Interviewer: The target is the KY-like immunoglobulin-like domain-containing protein from Rhabditida.

Target sequence: MVPLPECASGEWGPAKATRLFGLRPVSHTDAIINAGRSVDIKFRMTKPLCEVVAALHRNRTDDRMLQNCCRTVLKGDQVSILIDFPEEGQYGLDIYTRQDEQLVNGRQLLTHCCKYLIHSRNC

Starting minibinder: SEREEREFIRRLEEEVERFRRKVEAIPVSRSREERILELREEYSKVAHFLWVNLDATDDRRLRRFIRRQIRKAKRIFRRKLERIRA

Here is the predicted structure of the unmutated complex.
């Protein structure tokens, strides 16, 4: 029902910035992901990252991030972003990383490296 | 340290300033709806950046500063949206 949003730029999906900030896509290389009730989005770490954060939101100008829908699992050099969608619809997923270059946690900024548009259908 | 804290603050301010500049650079030659979409996309980027970093920050003073930046970005967004719709 809601039209595809404002994917007006070619900046969606894995890009050079994604690899620059330490992630290489494994499972999903396209800007748009079609998913069911859940999805597992996998990356390989190409740099020593101390934190990978995934933020899920409905694909609007709403400034609310959805809670308890999304979690990140690090296993070896693989990152899995696991999402359970609360309902059908369009979502934006933003991924941020911090490199493990110094032991200064909490004071370094999380930097945006990848955005997906996800179309979730619960059937 | 105090130096790392000042650098953290400066980088946050820089991202909000970058947002302000992008908003000011939206071409007036585009349609009203195209300008609103671009504005919303840029606001979404800076707003989520600020929220993610707020969530990752424990220091009460730094959290208050990030909240102030969130309010600033929202004001920039609202003012520009009103101007486009006028």
């Amino acid at each position: 029902m809601v039209p595809l949003p404002e994917c007006a730029s070619g900046e969606w999906g894995p890009a050079k910035a994604t690899r620059l900030f330490g992630l290489r896509p494994v499972s999903h290389t396209d800007a748009i992901i079609n998913a069911g009730r859940s999805v597992d989005i996998k990356f390989r770490m190409t740099k020593p990252l101390c934190e990978v954060v995934a933020a899920l939101h409905r694909n609007r100008t709403d400034d609310r991030m959805l809670q308890n829908c999304c979690r990140t699992v690090l296993k070896g050099d693989q990152v899995s972003i696991l999402i359970d969608f609360p309902e059908e619809g369009q979502y934006g997923l933003d991924i941020y990383t911090r490199q493990d270059e110094q032991l200064v946690n909490g004071r370094q900024l999380l930097t945006h490296c990848c955005k997906y548009l996800i179309h979730s259908r619960n059937c | 340290s105090e130096r790392e804290e000042r650098e953290f603050i400066r980088r946050l301010e820089e991202e909000v300033e970058r947002f302000r500049r992008k908003v000011e650079a939206i071409p007036v030659s585009r349609s009203r709806e195209e300008r609103i979409l671009e504005l919303r996309e840029e606001y979404s980027k800076v707003a989520h950046f600020l929220w993610v970093n707020l969530d990752a920050t424990d220091d009460r003073r730094l959290r208050r500063f990030i909240r102030r930046q969130i309010r600033k970005a929202k004001r920039i967004f609202r003012r520009k949206l009103e101007r486009i719709r006028a």

Designer: All structures and outcomes here are computed rather than measured, with each change judged from the predicted interface.

Interviewer: What does E7R+F49Y do to the binder?

Designer: E7, in helix 1, has no stable contact, while F49, in helix 2, rests on target L109. The predicted effect is negative. No reliable pose emerges, and neither replacement can be singled out.

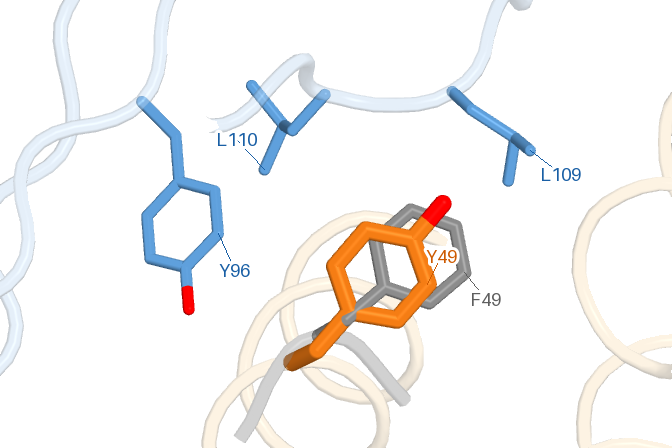
F49Y is shown near target Y96, L109 and L110, with the old side chain gray, the new one orange and target residues blue. Only one of the repeated predictions is pictured each time, with dashes for its possible hydrogen bonds; some don't hold up in repeat predictions, and the text doesn't count them.

Interviewer: And F49I+N53T?

Designer: Both original residues touch target L109, and N53 also hydrogen-bonds to the target's L110 backbone. The predicted effect is strongly negative, with placement uncertain. Threonine is shorter than asparagine and may not reach that backbone.

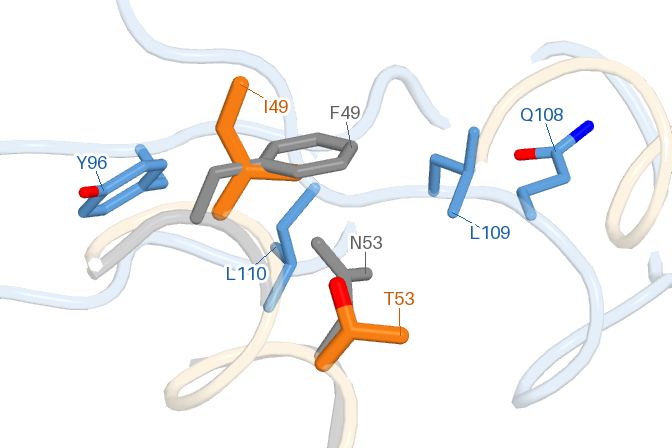
F49I+N53T is overlaid on the earlier pose beside target Y96, L109 and L110.

Interviewer: What about R40L+K45Y+V52F, all in helix 2?

Designer: R40 and K45 have no steady partners, but V52 nestles among target M65, Y96 and L110. The result is strongly negative, without a dependable pose. Phenylalanine may crowd the space valine fills.

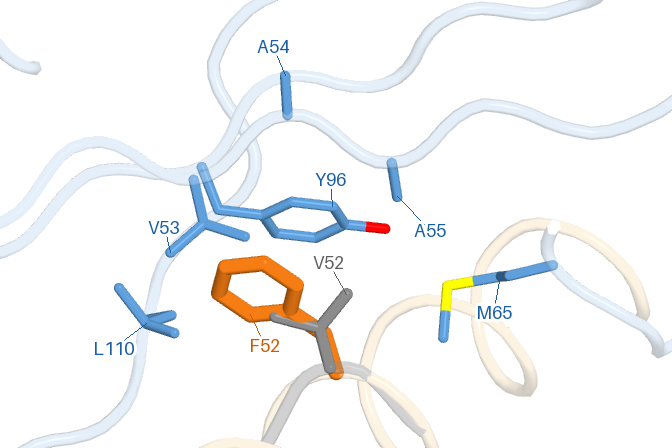
V52F is overlaid on the earlier pose among target M65, Y96 and L110.

Interviewer: How does E4M+L12F+F49M fare?

Designer: E4 touches target V104, while L12 and F49 share target L109. The predicted effect is negative and the pose unresolved. Simply being hydrophobic may not be enough around L109.

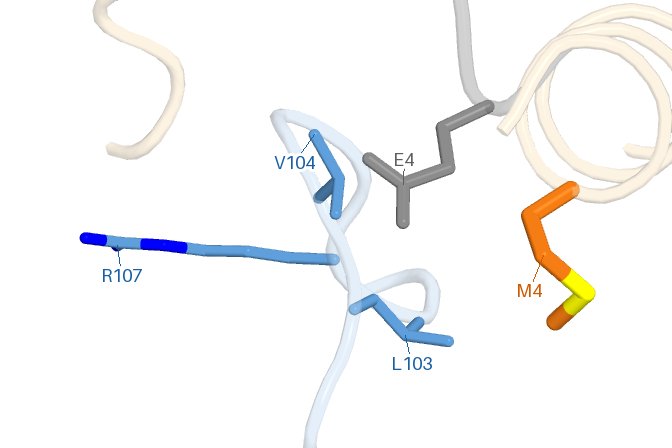
E4M is shown near target L103, V104 and R107.

Interviewer: And F8L+F49A?

Designer: F8 lies along the target's R107, Q108 and L109 loop, and F49 also meets L109. This comes out negative, with no clear docking. Shrinking both side chains probably leaves L109 less covered.

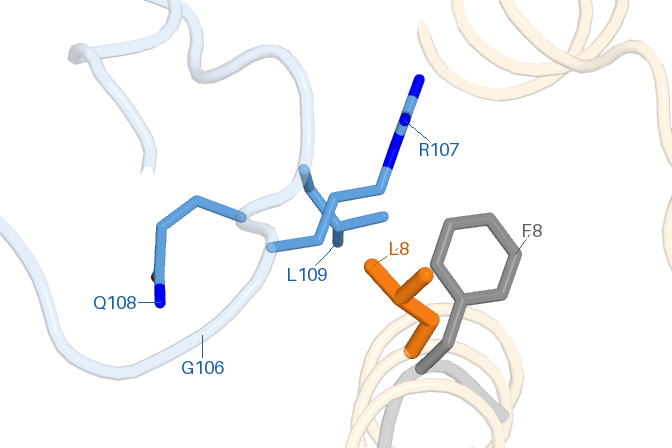
F8L is shown beside target R107, Q108 and L109.

Interviewer: What happens with W51F+N53L?

Designer: W51 leans on target M65, and N53 bonds to the target's L110 backbone. The predicted effect is sharply negative, and the pose is unreliable. Leucine's side chain cannot hydrogen-bond, a plausible cost, though the smaller ring at 51 may contribute.

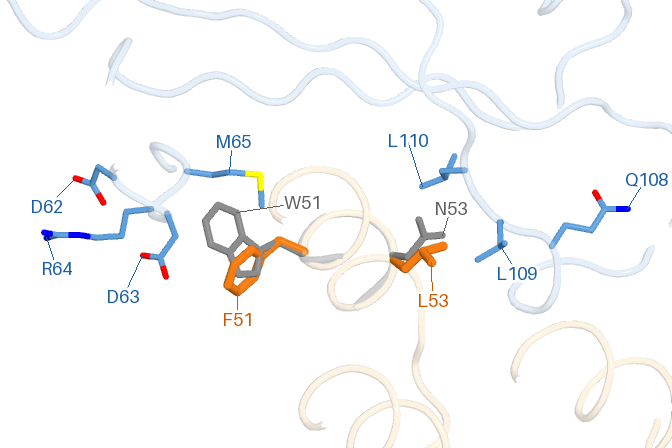
W51F+N53L is overlaid on the earlier pose near target M65, L109 and L110.

Interviewer: How about K45I+H48N+F49I?

Designer: K45 is unengaged, H48 sits against target H57, and F49 against target L109. The outcome is strongly negative, with no trustworthy placement. Losing both neighboring rings may thin the packing.

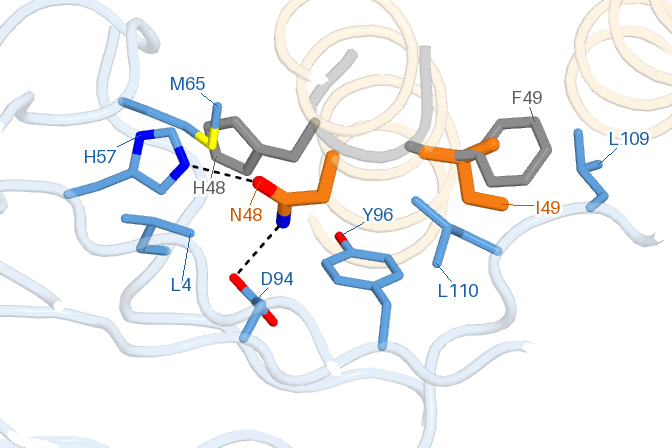
H48N+F49I is shown near target H57, Y96 and L109.

Interviewer: And E41D+H48S?

Designer: E41 only grazes target E6 and K115, while H48 meets target H57. The predicted effect is negative, leaving the pose in doubt. Serine may be too short to reach H57.

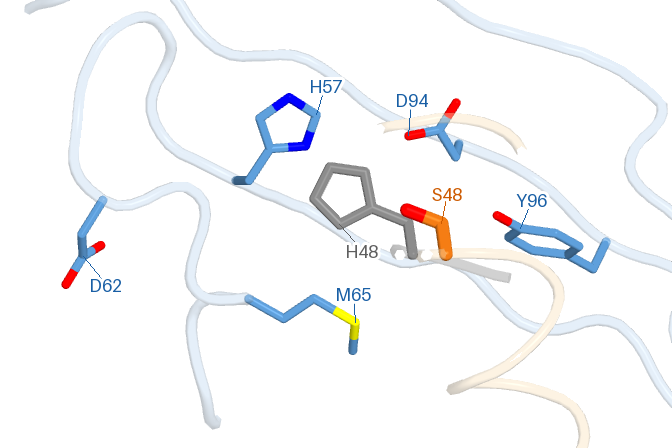
H48S is shown near target H57, M65 and D94.

Interviewer: What of R40L+E41D+K74L?

Designer: R40 and helix 3's K74 have no lasting contacts, and E41 merely brushes the target. The effect is predicted to be strongly negative. No convincing pose appears, and the original contacts don't explain the drop.

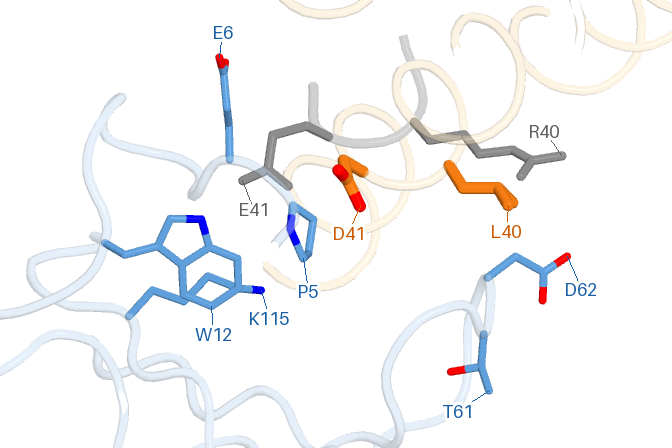
R40L+E41D is shown near target E6, D62 and K115.

Interviewer: What does K45D+H48R+F49Y do?

Designer: K45 has no partner, H48 touches target H57, and F49 touches target L109. The predicted effect is strongly positive, making this the incumbent. D45 forms a salt bridge with target K115. R48 forms one with target D94 and lies against H57 and M65, despite K115's like charge nearby. Y49 lightly touches target Y96, L109 and L110.

Elsewhere, binder L37 moves from target E6 to R60, E41 pairs with R60, and W51 loses its packing against M65. Complementary charges probably drive the gain, although no replacement is isolated.

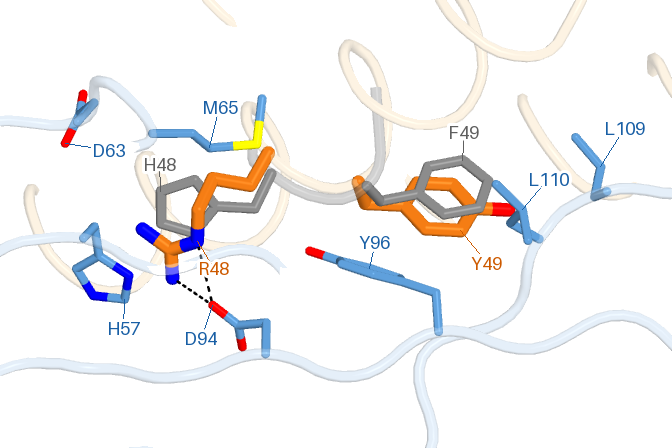
H48R+F49Y is shown with target H57, M65, D94 and Y96.

Interviewer: On that incumbent, what about F8Q+A25G?

Designer: F8 now rests on target R107 and L109, while A25, also in helix 1, makes no steady contact. The prediction is positive, and both replacements carry forward. Q8 keeps L109 and hydrogen-bonds to the target's R107 backbone, as binder E4 now does too. G25 stays unengaged. An amide may suit this loop because it can pair with exposed backbone groups.

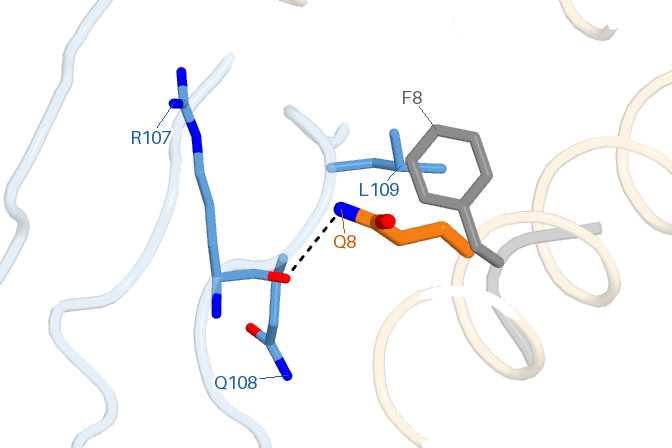
F8Q is shown beside target R107, Q108 and L109.

Interviewer: And Q8W+Y49F?

Designer: Q8 holds that backbone bond, and Y49 sits on target Y96. The predicted effect is negative. W8 covers target Q108 and L109, and F49 meets Y96 and L109, but the bonds to R107 vanish, as does binder S44's to target D63. The added packing apparently fails to repay the lost hydrogen bonds.

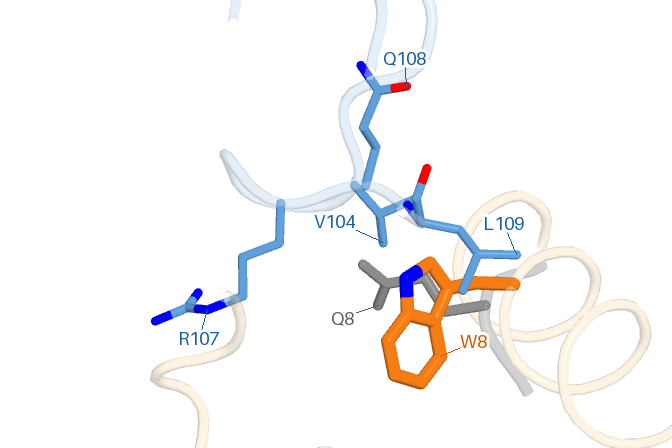
Q8W is shown beside target R107, Q108 and L109.

Interviewer: How does E4K+S44T+A56I do?

Designer: E4 touches target G106 and bonds to R107's backbone, S44 bonds to target D63, and A56's backbone bonds to target R107. The predicted effect is strongly negative. K4 gains a salt bridge with target E101, T44 merely touches D63, and I56 meets target R98 and L110. Losing the bonds to R107 may matter, or isoleucine may be too bulky here.

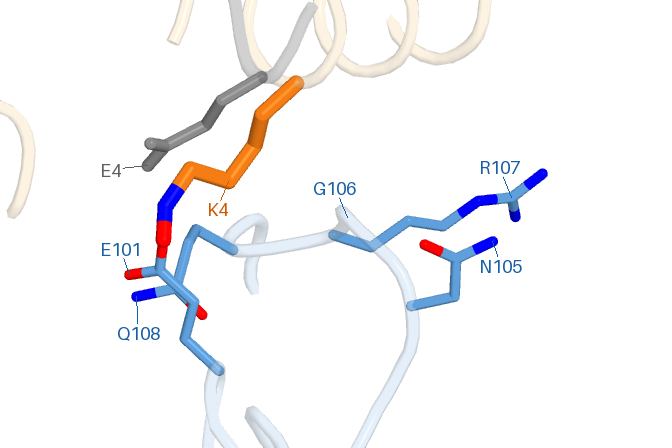
E4K is shown near target E101, G106 and Q108.

Interviewer: What about D45Q+Y49H?

Designer: D45 pairs with target K115, though close to the like-charged D94, and Y49 rests on target Y96. This is strongly negative. H49 keeps Y96, but Q45 only skims its neighbors. The pose shifts, separating binder E4 from target G106 and R107, and V52 from target L110. The missing salt bridge is a likely cause.

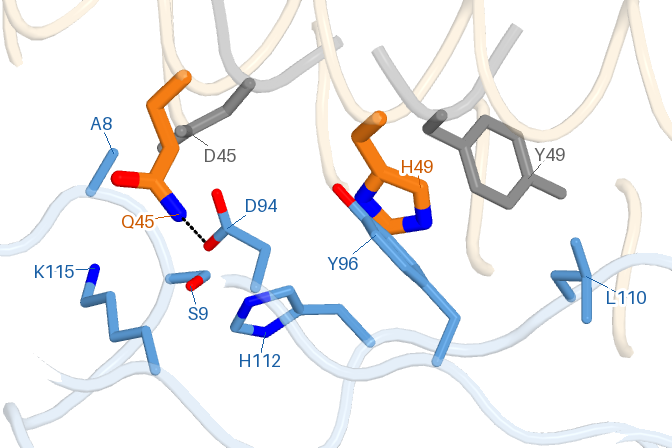
D45Q+Y49H is shown near target D94, Y96 and K115.

Interviewer: And E4Q+N53S?

Designer: E4 bonds to the target's backbone at R107, and N53 at L110 while touching L109. The predicted effect is heavily negative, with no settled pose. Every design replacing N53 has fallen sharply, suggesting its length and amide matter, though it never changes alone.

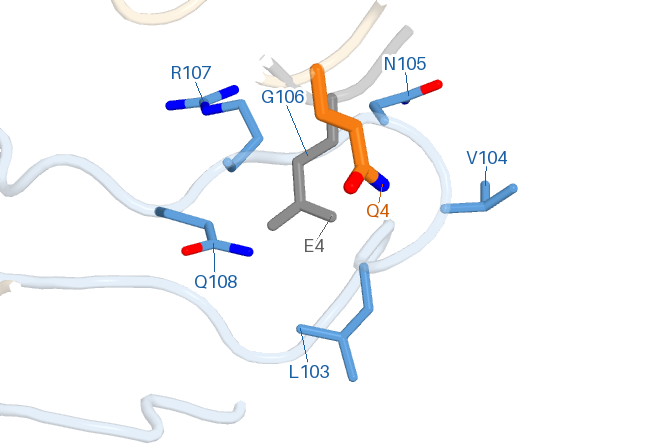
E4Q is shown near target G106, R107 and Q108.

Interviewer: What happens with R48Y+W51V?

Designer: R48 salt-bridges target D94, hydrogen-bonds to H57 and touches M65, which W51 only grazes. The outcome is strongly negative, and the binder's position becomes uncertain. Tyrosine cannot supply the positive charge that probably anchors it at D94.

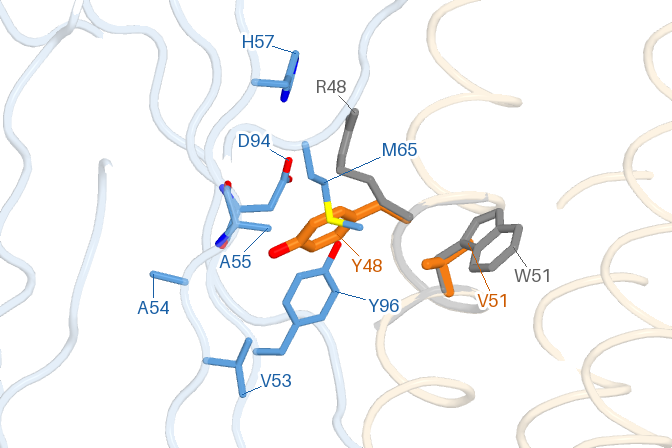
R48Y+W51V is overlaid on the earlier pose near target H57, M65 and D94.

Interviewer: And E7R+S44G?

Designer: E7 has no regular partner, and S44 hydrogen-bonds to target D63. The predicted effect is positive, so both replacements stay. Neither new residue makes a steady contact, and R48 loses its hydrogen bond to target H57, but binder A47 now meets target D63 and V52 reaches target V53. Glycine may let helix 2 settle closer, though the contacts don't clearly explain the gain.

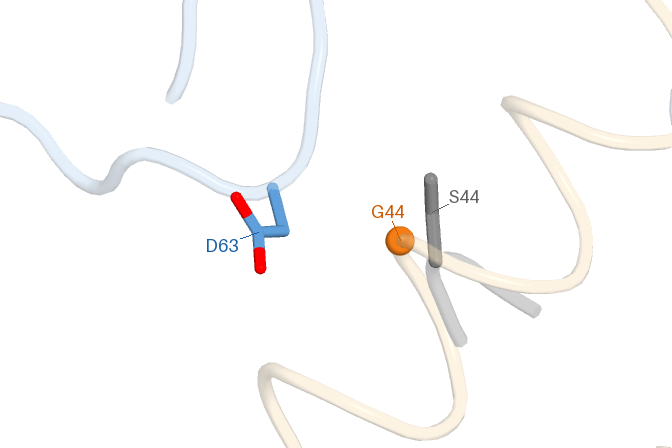
S44G is shown beside target D63.

Interviewer: Which design is best overall?

Designer: That one, carrying E7R+F8Q+A25G+S44G+K45D+H48R+F49Y. It is predicted to be far better than the start, with a confidently modelled interface. It includes E7R+F49Y, negative on the starting design, so context evidently matters.

Final sequence: SEREERRQIRRLEEEVERFRRKVEGIPVSRSREERILELREEYGDVARYLWVNLDATDDRRLRRFIRRQIRKAKRIFRRKLERIRA

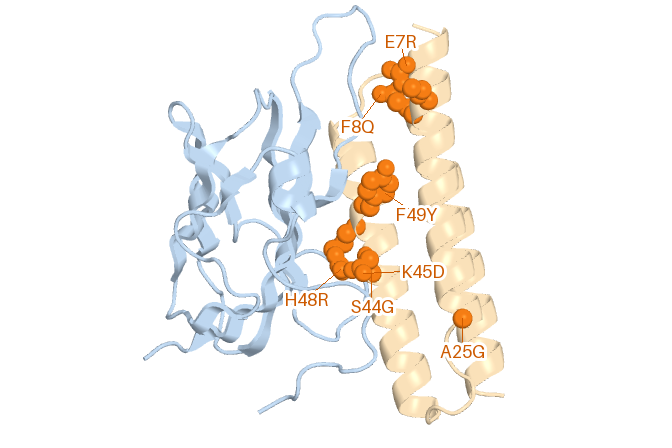
The final complex shows the target in pale blue, the binder in pale orange and side chains differing from the start as orange spheres.

Interviewer: What does this target want from a binder?

Designer: The predictions favor complementary charges on helix 2: aspartate at 45 facing target K115, and a long, positive arginine at 48 reaching target D94 across H57 and M65. Beside them, they favor an aromatic Y49 on target Y96, W51 on M65, and a compact V52 among V53, M65, Y96 and L110.

Along the target's loop, they favor amides that bond to backbone, Q8 at R107 and N53 at L110. Binder R11 and L12 cover target L109, E4 touches G106, and a small A56 meets L110.

They disfavor removing the charges at 45 or 48, replacing N53, adding bulk at 52 or 56, and trading Q8's hydrogen bond for a large ring. Because every design combines replacements, each single-position preference remains an inference.